Side-chain swaps in a minibinder against TsaE

The target was the tRNA threonylcarbamoyladenosine biosynthesis protein TsaE from the Patescibacteria group.

Target sequence: MKSLEITTSSAKETQKFACLFAKELLKSSLNRKGAFVVALEGNLGGGKTTFAQGFARGLGVREKVLSPTFVILKSFKLHSPAGGSCFKKLVHIDAYRLKSARELRSLGWQDILKDKDTIVLVEWADRVQRALPPAYIRISFEFLNEHERRIIIEHAH

Starting minibinder: MTEEVRKLVNEFYEAVKEFVKKVKESKGGDVEEKIKELKEELRKIAEKYNAPSAGFFVALFYAALFASGKSPETIAEKAESLLENVIRMFLRSQ

Structure prediction before any mutation:
């Protein structure tokens, strides 16, 4: 499987990459049957939350985005300037505290996955791997040193 | 691979080759603007061939190319290999 690898030298660079990617994703015509799922993986300190903040800002979320570790799931409305096929909602999930896919299902996961207007961002996605759809984007984060992070993007299916 | 997908891929490669040539000729004075122009060209190619699934890969390529280097020389050096990886991901998704 081919993947794309980049290295960032600061949290600001990671946020900028995430923000640019999100903005361009909104402008794209995508062939979707359900929600667009982005799964974030990697150890603590690898940049997952930093990426999530930049990504949400690029989608047009004005609220400060924090990992929803205790509430598990938080939804944000998106105000797309283009309209049309653009996404209308971001669902941010932190699976750190989940013990099974069953718990995720009780939060309405299946309905979320069917909604073509939704982008889903899942932190700690390896903990709910069996609940992920057949096709999704996997982004892995590696801590290299105090300033550098490696980001690996894969199209999983 | 369909004929239309093959034509899309060929046009992507040609667009990136022209981008690399322009960056080298300009010695990088406006590389960020050239990256933006390339992104718009790739998006138009995807639309021309009715390939909405390519939109994700254009977005990924753009963001990765923008993040790939501090100098026009580095960006030009990495552009073709980044595109090749993105194209392989796109073709596999078909």
């Amino acid at each position: 499987m081919k993947s794309l690898e980049i290295t960032t030298s600061s949290a600001k660079e990671t946020q900028k990459f995430a923000c640019l990617f999100a903005k361009e994703l909104l402008k794209s015509s995508l062939n979707r049957k359900g929600a667009f799922v982005v799964a974030l993986e990697g150890n603590l300190g690898g940049g997952k939350t930093t990426f999530a903040q930049g990504f949400a800002r690029g989608l047009g979320v004005r609220e400060k985005v924090l990992s929803p570790t205790f509430v598990i799931l938080k939804s944000f409305k998106l105000h797309s300037p283009a309209g049309g096929s653009c996404f209308k909602k971001l669902v941010h999930i932190d699976a750190y505290r989940l013990k099974s896919a069953r718990e995720l299902r009780s939060l309405g996961w299946q309905d979320i996955l069917k909604d073509k207007d939704t982008i889903v961002l899942v932190e700690w996605a390896d903990r709910v791997q069996r609940a992920l759809p057949p096709a999704y984007i996997r982004i892995s984060f590696e801590f290299l040193n105090e300033h550098e992070r490696r980001i690996i993007i894969e199209h999983a299916h | 691979m369909t004929e239309e997908v093959r034509k899309l891929v060929n046009e992507f490669y040609e667009a990136v080759k022209e981008f690399v040539k322009k960056v080298k000729e300009s010695k990088g004075g406006d590389v960020e603007e050239k990256i933006k122009e390339l992104k718009e060209e790739l998006r138009k190619i995807a639309e021309k061939y009715n390939a909405p699934s390519a939109g994700f890969f254009v977005a990924l390529f753009y963001a990765a190319l923008f993040a790939s280097g501090k100098s026009p020389e580095t960006i030009a050096e990495k552009a073709e290999s980044l595109l090749e990886n993105v194209i392989r991901m796109f073709l596999r998704s078909q």

All structures and changes in binding described here were predicted by computation, and none was measured.

The first variant carried F66Q, in helix 3 of the binder, where the phenylalanine lay against target L20. The swap was predicted to be harmless, but the starting sequence remained the working design. Glutamine still reached L20, and binder A64 gained contact with target I6, suggesting that this position did not need an aromatic ring.

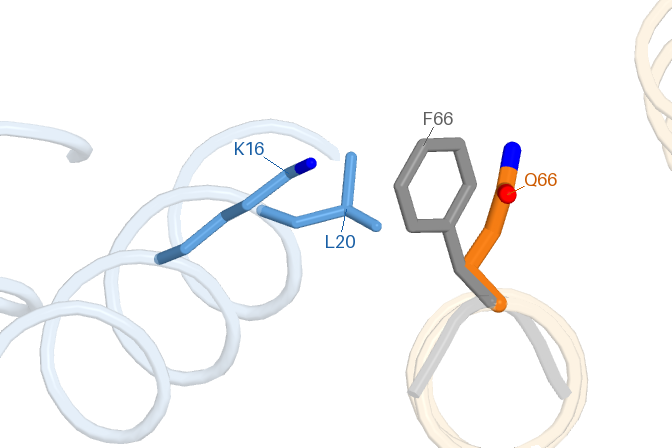
F66Q beside target K16 and L20, with the old side chain in gray, the new one in orange and target residues in blue. The close-ups each come from a single predicted structure, whose polar contacts are dashed; some don't hold up in repeat predictions, and the text doesn't count them.

V86Y replaced a helix 4 valine that touched L4 on a target strand. It was predicted to impair binding severely and was discarded. The variant could not be placed on the target with confidence, possibly because the space beside L4 was too tight for tyrosine.

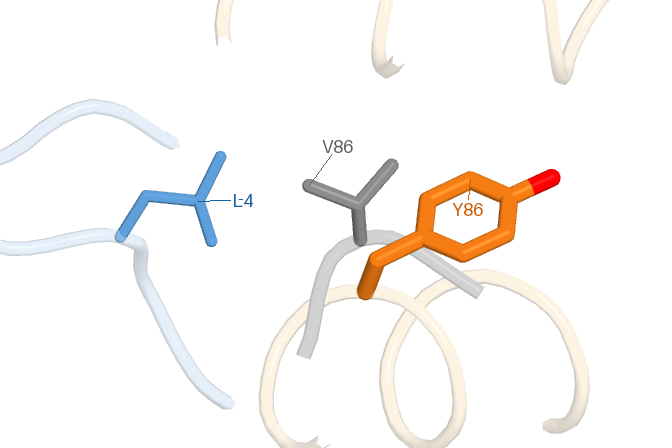
V86Y beside target L4.

Y62F removed the hydroxyl from a helix 3 tyrosine that rested against target E24. This variant came out behind in the prediction and was dropped. F62 had no consistent target contact, and binder L82 and V86 both lost touch with target L4. Binder K39 no longer packed against E24, while binder R43 approached the similarly charged target K27. The hydroxyl may have helped seat the ring beside the glutamate.

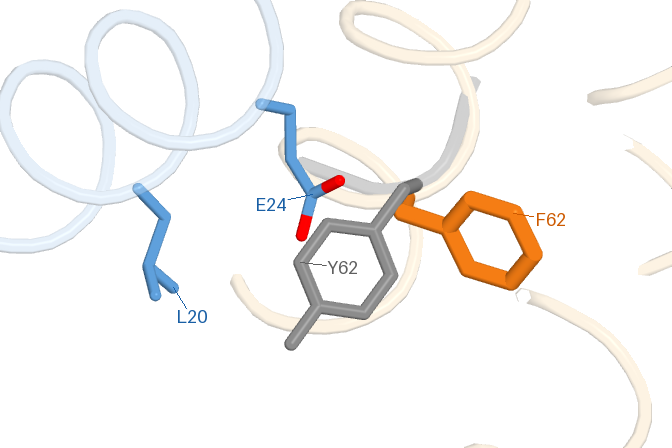
Y62F with target L20 and E24.

In helix 4, L82Y changed a leucine that met target L4. The modelled interface improved, and the variant became the working design. Tyrosine reached both L4 and I6, and binder L60 gained target F17, although binder V86 lost L4. The larger ring probably covered more of the nonpolar surface of this strand.

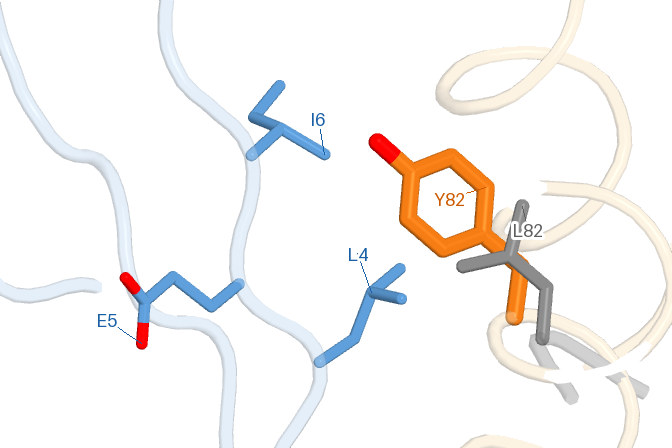
L82Y alongside target L4, E5 and I6.

M89F altered a helix 4 methionine lying across target S3, I153, E154 and H155. The swap was predicted to be very harmful and was not kept. Phenylalanine picked up target K2 but lost H155. Elsewhere on the binder, F57 lost H155 and Y82 lost target I6, which A64 now touched. A rigid ring may have fitted these strands less well than a flexible chain.

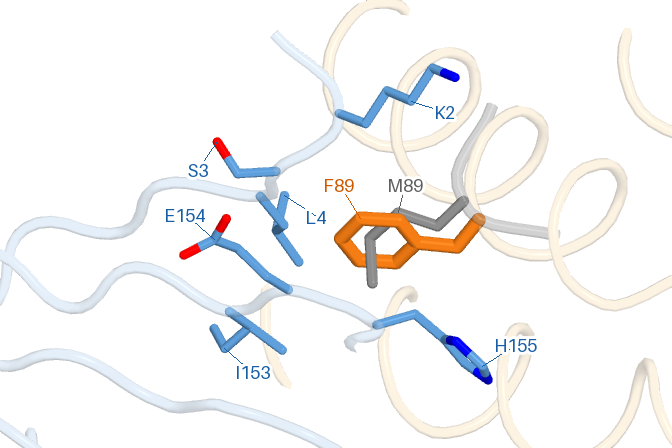
M89F among target K2, S3, L4, I153, E154 and H155.

L60F+S93W changed a helix 3 leucine that contacted target L4, F17, F21 and I153, and a helix 4 serine next to target H155. The pair came out far behind in the prediction, and neither was retained. F60 gave up L4 and F17 while gaining target I137, and W93 touched I137 and H155. Binder Y82 gained a hydrogen bond to the backbone of target E5, but the backbone hydrogen bond between binder G55 and target S28 disappeared. The added bulk may have shifted the binder, though neither swap could be blamed individually.

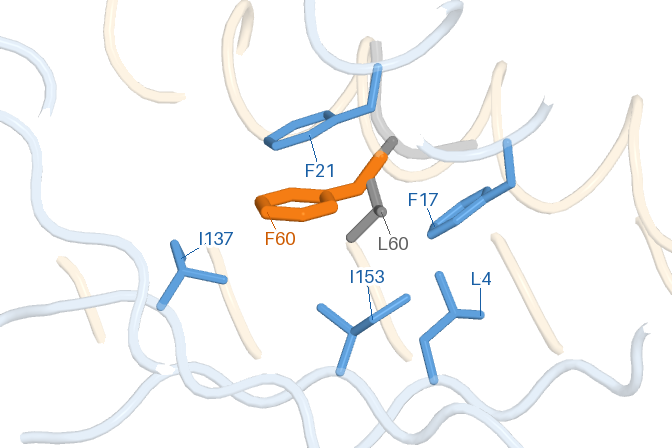
L60F with target L4, F17, F21, I137 and I153.

A59E put a glutamate in place of a helix 3 alanine that sat against target E24. The modelled interface deteriorated sharply, and alanine stayed. No reliable bound arrangement emerged. A longer, negatively charged side chain would probably both crowd and repel E24.

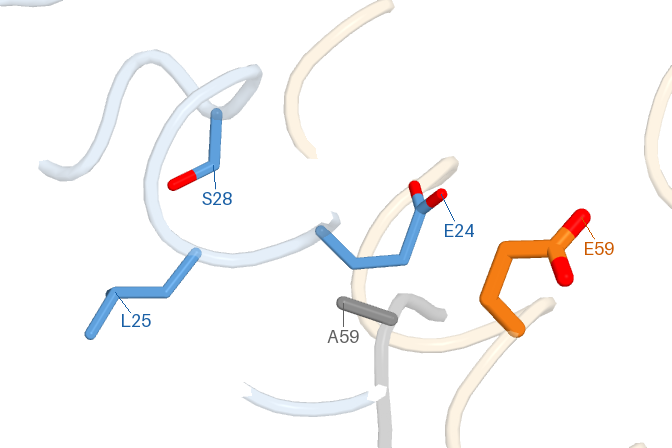
A59E near target E24, L25 and S28.

A63Y+Y82W enlarged a helix 3 alanine nestled among target F17, L20 and F21, along with the tyrosine covering target L4 and I6. Together the swaps were predicted to impair binding greatly, and both were dropped. The position of the binder became uncertain. Tyrosine may have been too large for the space that A63 occupied, but the tryptophan could also have contributed.

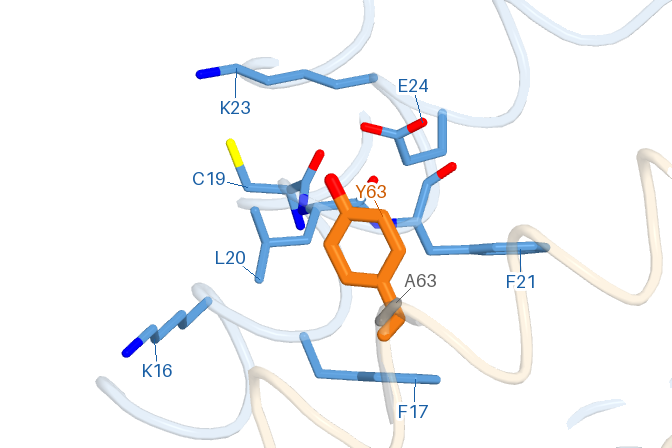
A63Y, overlaid on the earlier design's pose, with target residues including F17, L20 and F21.

L60D introduced an acid where the binder's leucine met target L4, F17, F21 and I153. The prediction put this variant far behind the working design, which was left unchanged. No dependable complex was obtained. Burying a carboxylate among nonpolar side chains strips it of water without supplying a partner, a likely cause here.

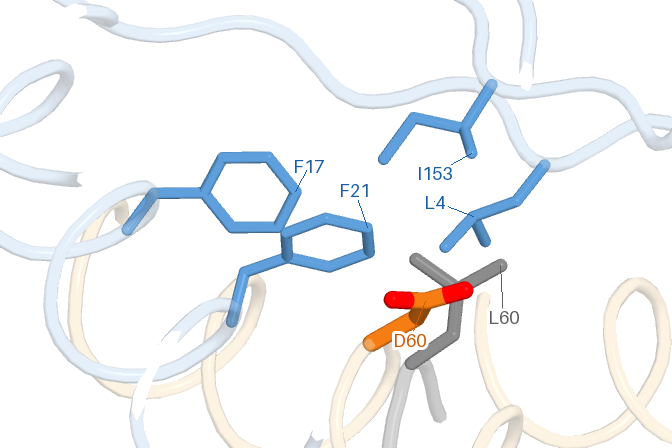
L60D amid target L4, F17, F21 and I153.

F56V shortened a helix 3 residue that contacted target F21, F36 and I137. It was predicted to improve binding greatly and joined L82Y in the working design. Valine kept F36 and I137 and exchanged F21 for L30, on a target loop. Binder A59 now reached F21 and binder Y62 reached target L20, while binder L60 lost target L4 and F17. The smaller hydrophobic group may have let helix 3 settle more comfortably against the target's helix.

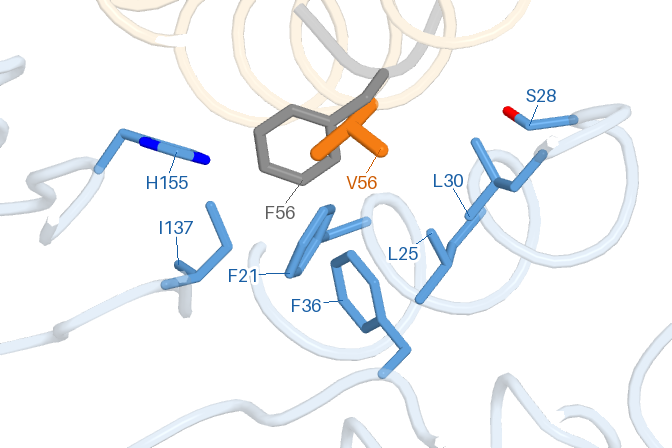
F56V with target residues including F21, L30, F36 and I137.

R88S replaced a helix 4 arginine that touched target K2 and shared its positive charge. The swap was harmless in the prediction and was not adopted. Serine still touched K2 without the charge pairing, so any repulsion there had apparently mattered little.

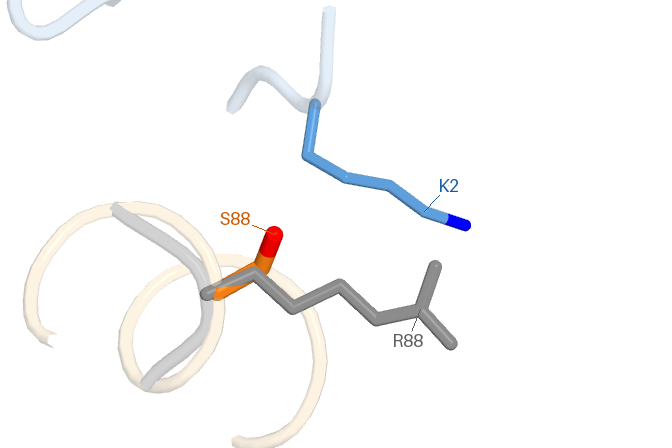
R88S next to target K2.

P52I changed a helix 3 proline that only grazed target S29 and L30. Predicted binding was essentially unchanged, and proline was retained. Isoleucine made fuller contact with both residues and also reached target N31. Extra contact with this largely polar loop seemed to offer little.

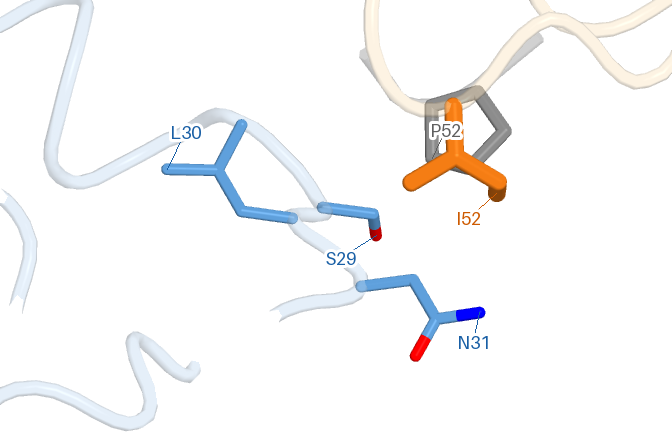
P52I beside target S29, L30 and N31.

K70L+Y82H replaced a binder loop lysine that formed a hydrogen bond to target S9, and the tyrosine lying over target L4 and I6. The combination was predicted to be very harmful and was set aside. L70 made no lasting target contact, and H82 kept only L4. Losing the hydrogen bond, losing nonpolar coverage of I6, or both could have been responsible.

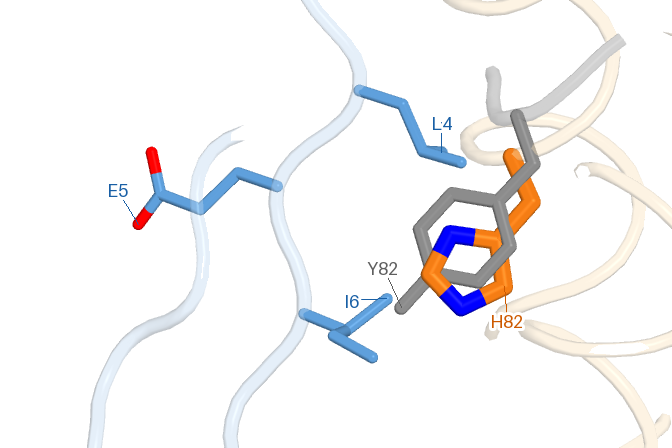
Y82H alongside target L4, E5 and I6.

L60E exchanged the binder leucine, by then in contact with target F21 and I153, for glutamate. The modelled interface deteriorated drastically, and leucine stayed. As with aspartate, the binder had no trustworthy placement. The longer side chain presumably still left its charge in nonpolar surroundings.

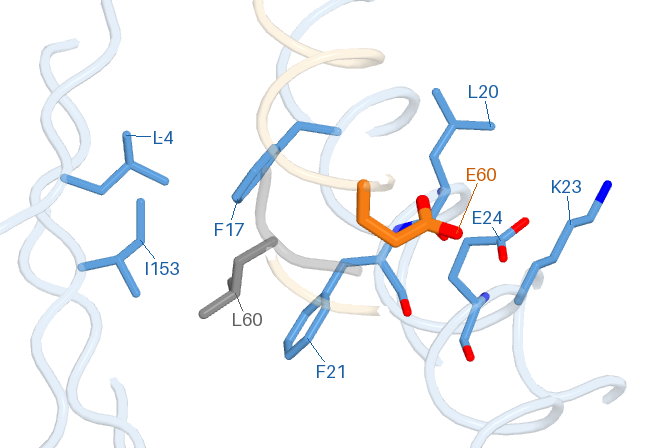
L60E, overlaid on the earlier design's pose, with target residues including L4, F17, F21 and I153.

A67I+S71D changed a helix 3 alanine touching target F17 and a loop serine with no regular target contact. The pair was predicted to be helpful, and both swaps entered the working design. I67 extended across target E13, K16 and F17, whereas D71 had no regular contact either. Isoleucine plausibly covered the ring of F17 and the aliphatic parts of the charged side chains, but without separate variants the gain could not be assigned to it.

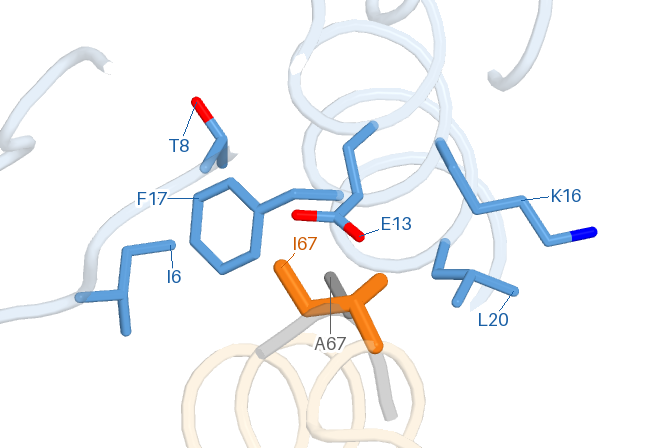
A67I with target residues including E13, K16 and F17.

L60W+R92L replaced the leucine against target F21 and I153, and a helix 4 arginine that touched target K2 and formed a backbone hydrogen bond with target H157. The variant came out behind in the prediction and was not carried forward. W60 contacted target L4, E5, F17 and I153 but not F21, and binder Y82 lost both L4 and I6. L92 kept K2 but lost the hydrogen bond, while binder E40 gained a salt bridge to target K27. Tryptophan may have displaced Y82, although the effects of the two swaps could not be separated.

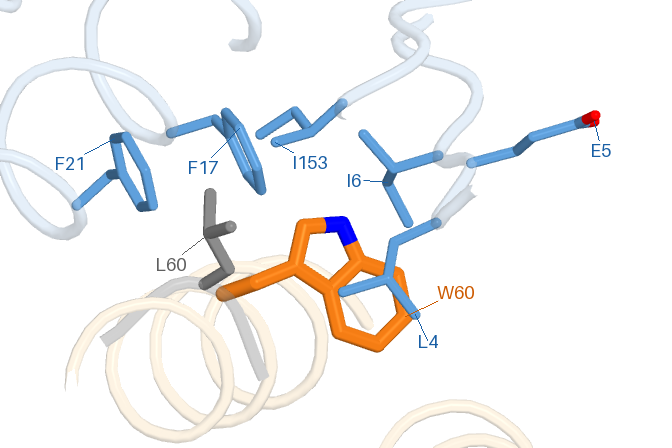
L60W among target L4, E5, I6, F17, F21 and I153.

K39R altered a helix 2 lysine that formed a salt bridge with target E24 and lay near the positive charge of target K27. The modelled interface neither improved nor deteriorated appreciably, so lysine was kept. Arginine reproduced these contacts, and binder E40 was no longer close to E24. Either basic side chain appeared to serve.

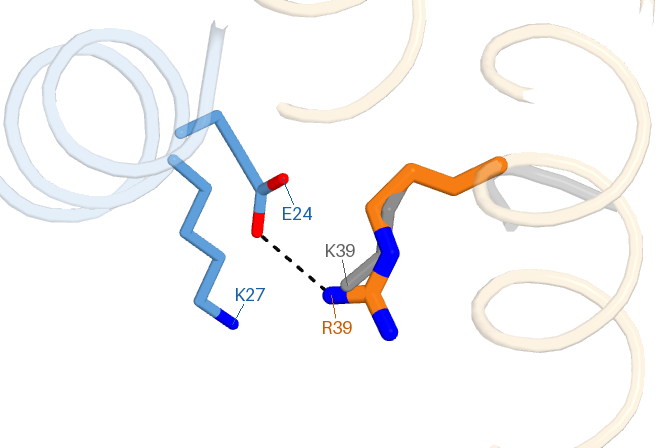
K39R with target E24 and K27.

The best design overall carried F56V+A67I+S71D+L82Y. It came out far ahead of the starting design in the prediction, and its interface was modelled with confidence.

Final minibinder: MTEEVRKLVNEFYEAVKEFVKKVKESKGGDVEEKIKELKEELRKIAEKYNAPSAGVFVALFYAALFISGKDPETIAEKAESYLENVIRMFLRSQ

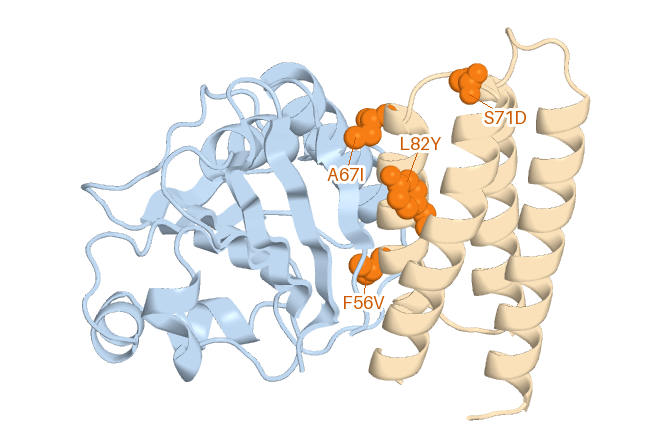
The final complex, with the target in pale blue, the binder in pale orange and side chains that differ from the start as orange spheres.

For this target, the predictions favored a closely fitted nonpolar face on binder helix 3, set against target F17, L20, F21, L30, F36, I137 and I153. On the binder, they favored valine over phenylalanine at 56, leucine at 60, and alanine at 59 and 63. Isoleucine at 67 was favored in combination with aspartate at 71. On helix 4, tyrosine at 82 suited target L4 and I6, and flexible methionine at 89 suited target S3, I153 and E154. Target E24 was met by binder Y62 and by positive charges at binder positions 39 and 43. Binder positions 52, 66 and 88 tolerated the alternatives tried.

The predictions disfavored acids at binder positions 59 and 60, aromatic rings at 86 and 89, and removal of the Y62 hydroxyl. Aromatic rings at 60 and 63, and histidine or tryptophan at 82, also fared poorly, though only paired variants tested them. Overall, predicted binding favored side chains matched in size to the available space, with acidic groups kept away from the nonpolar center.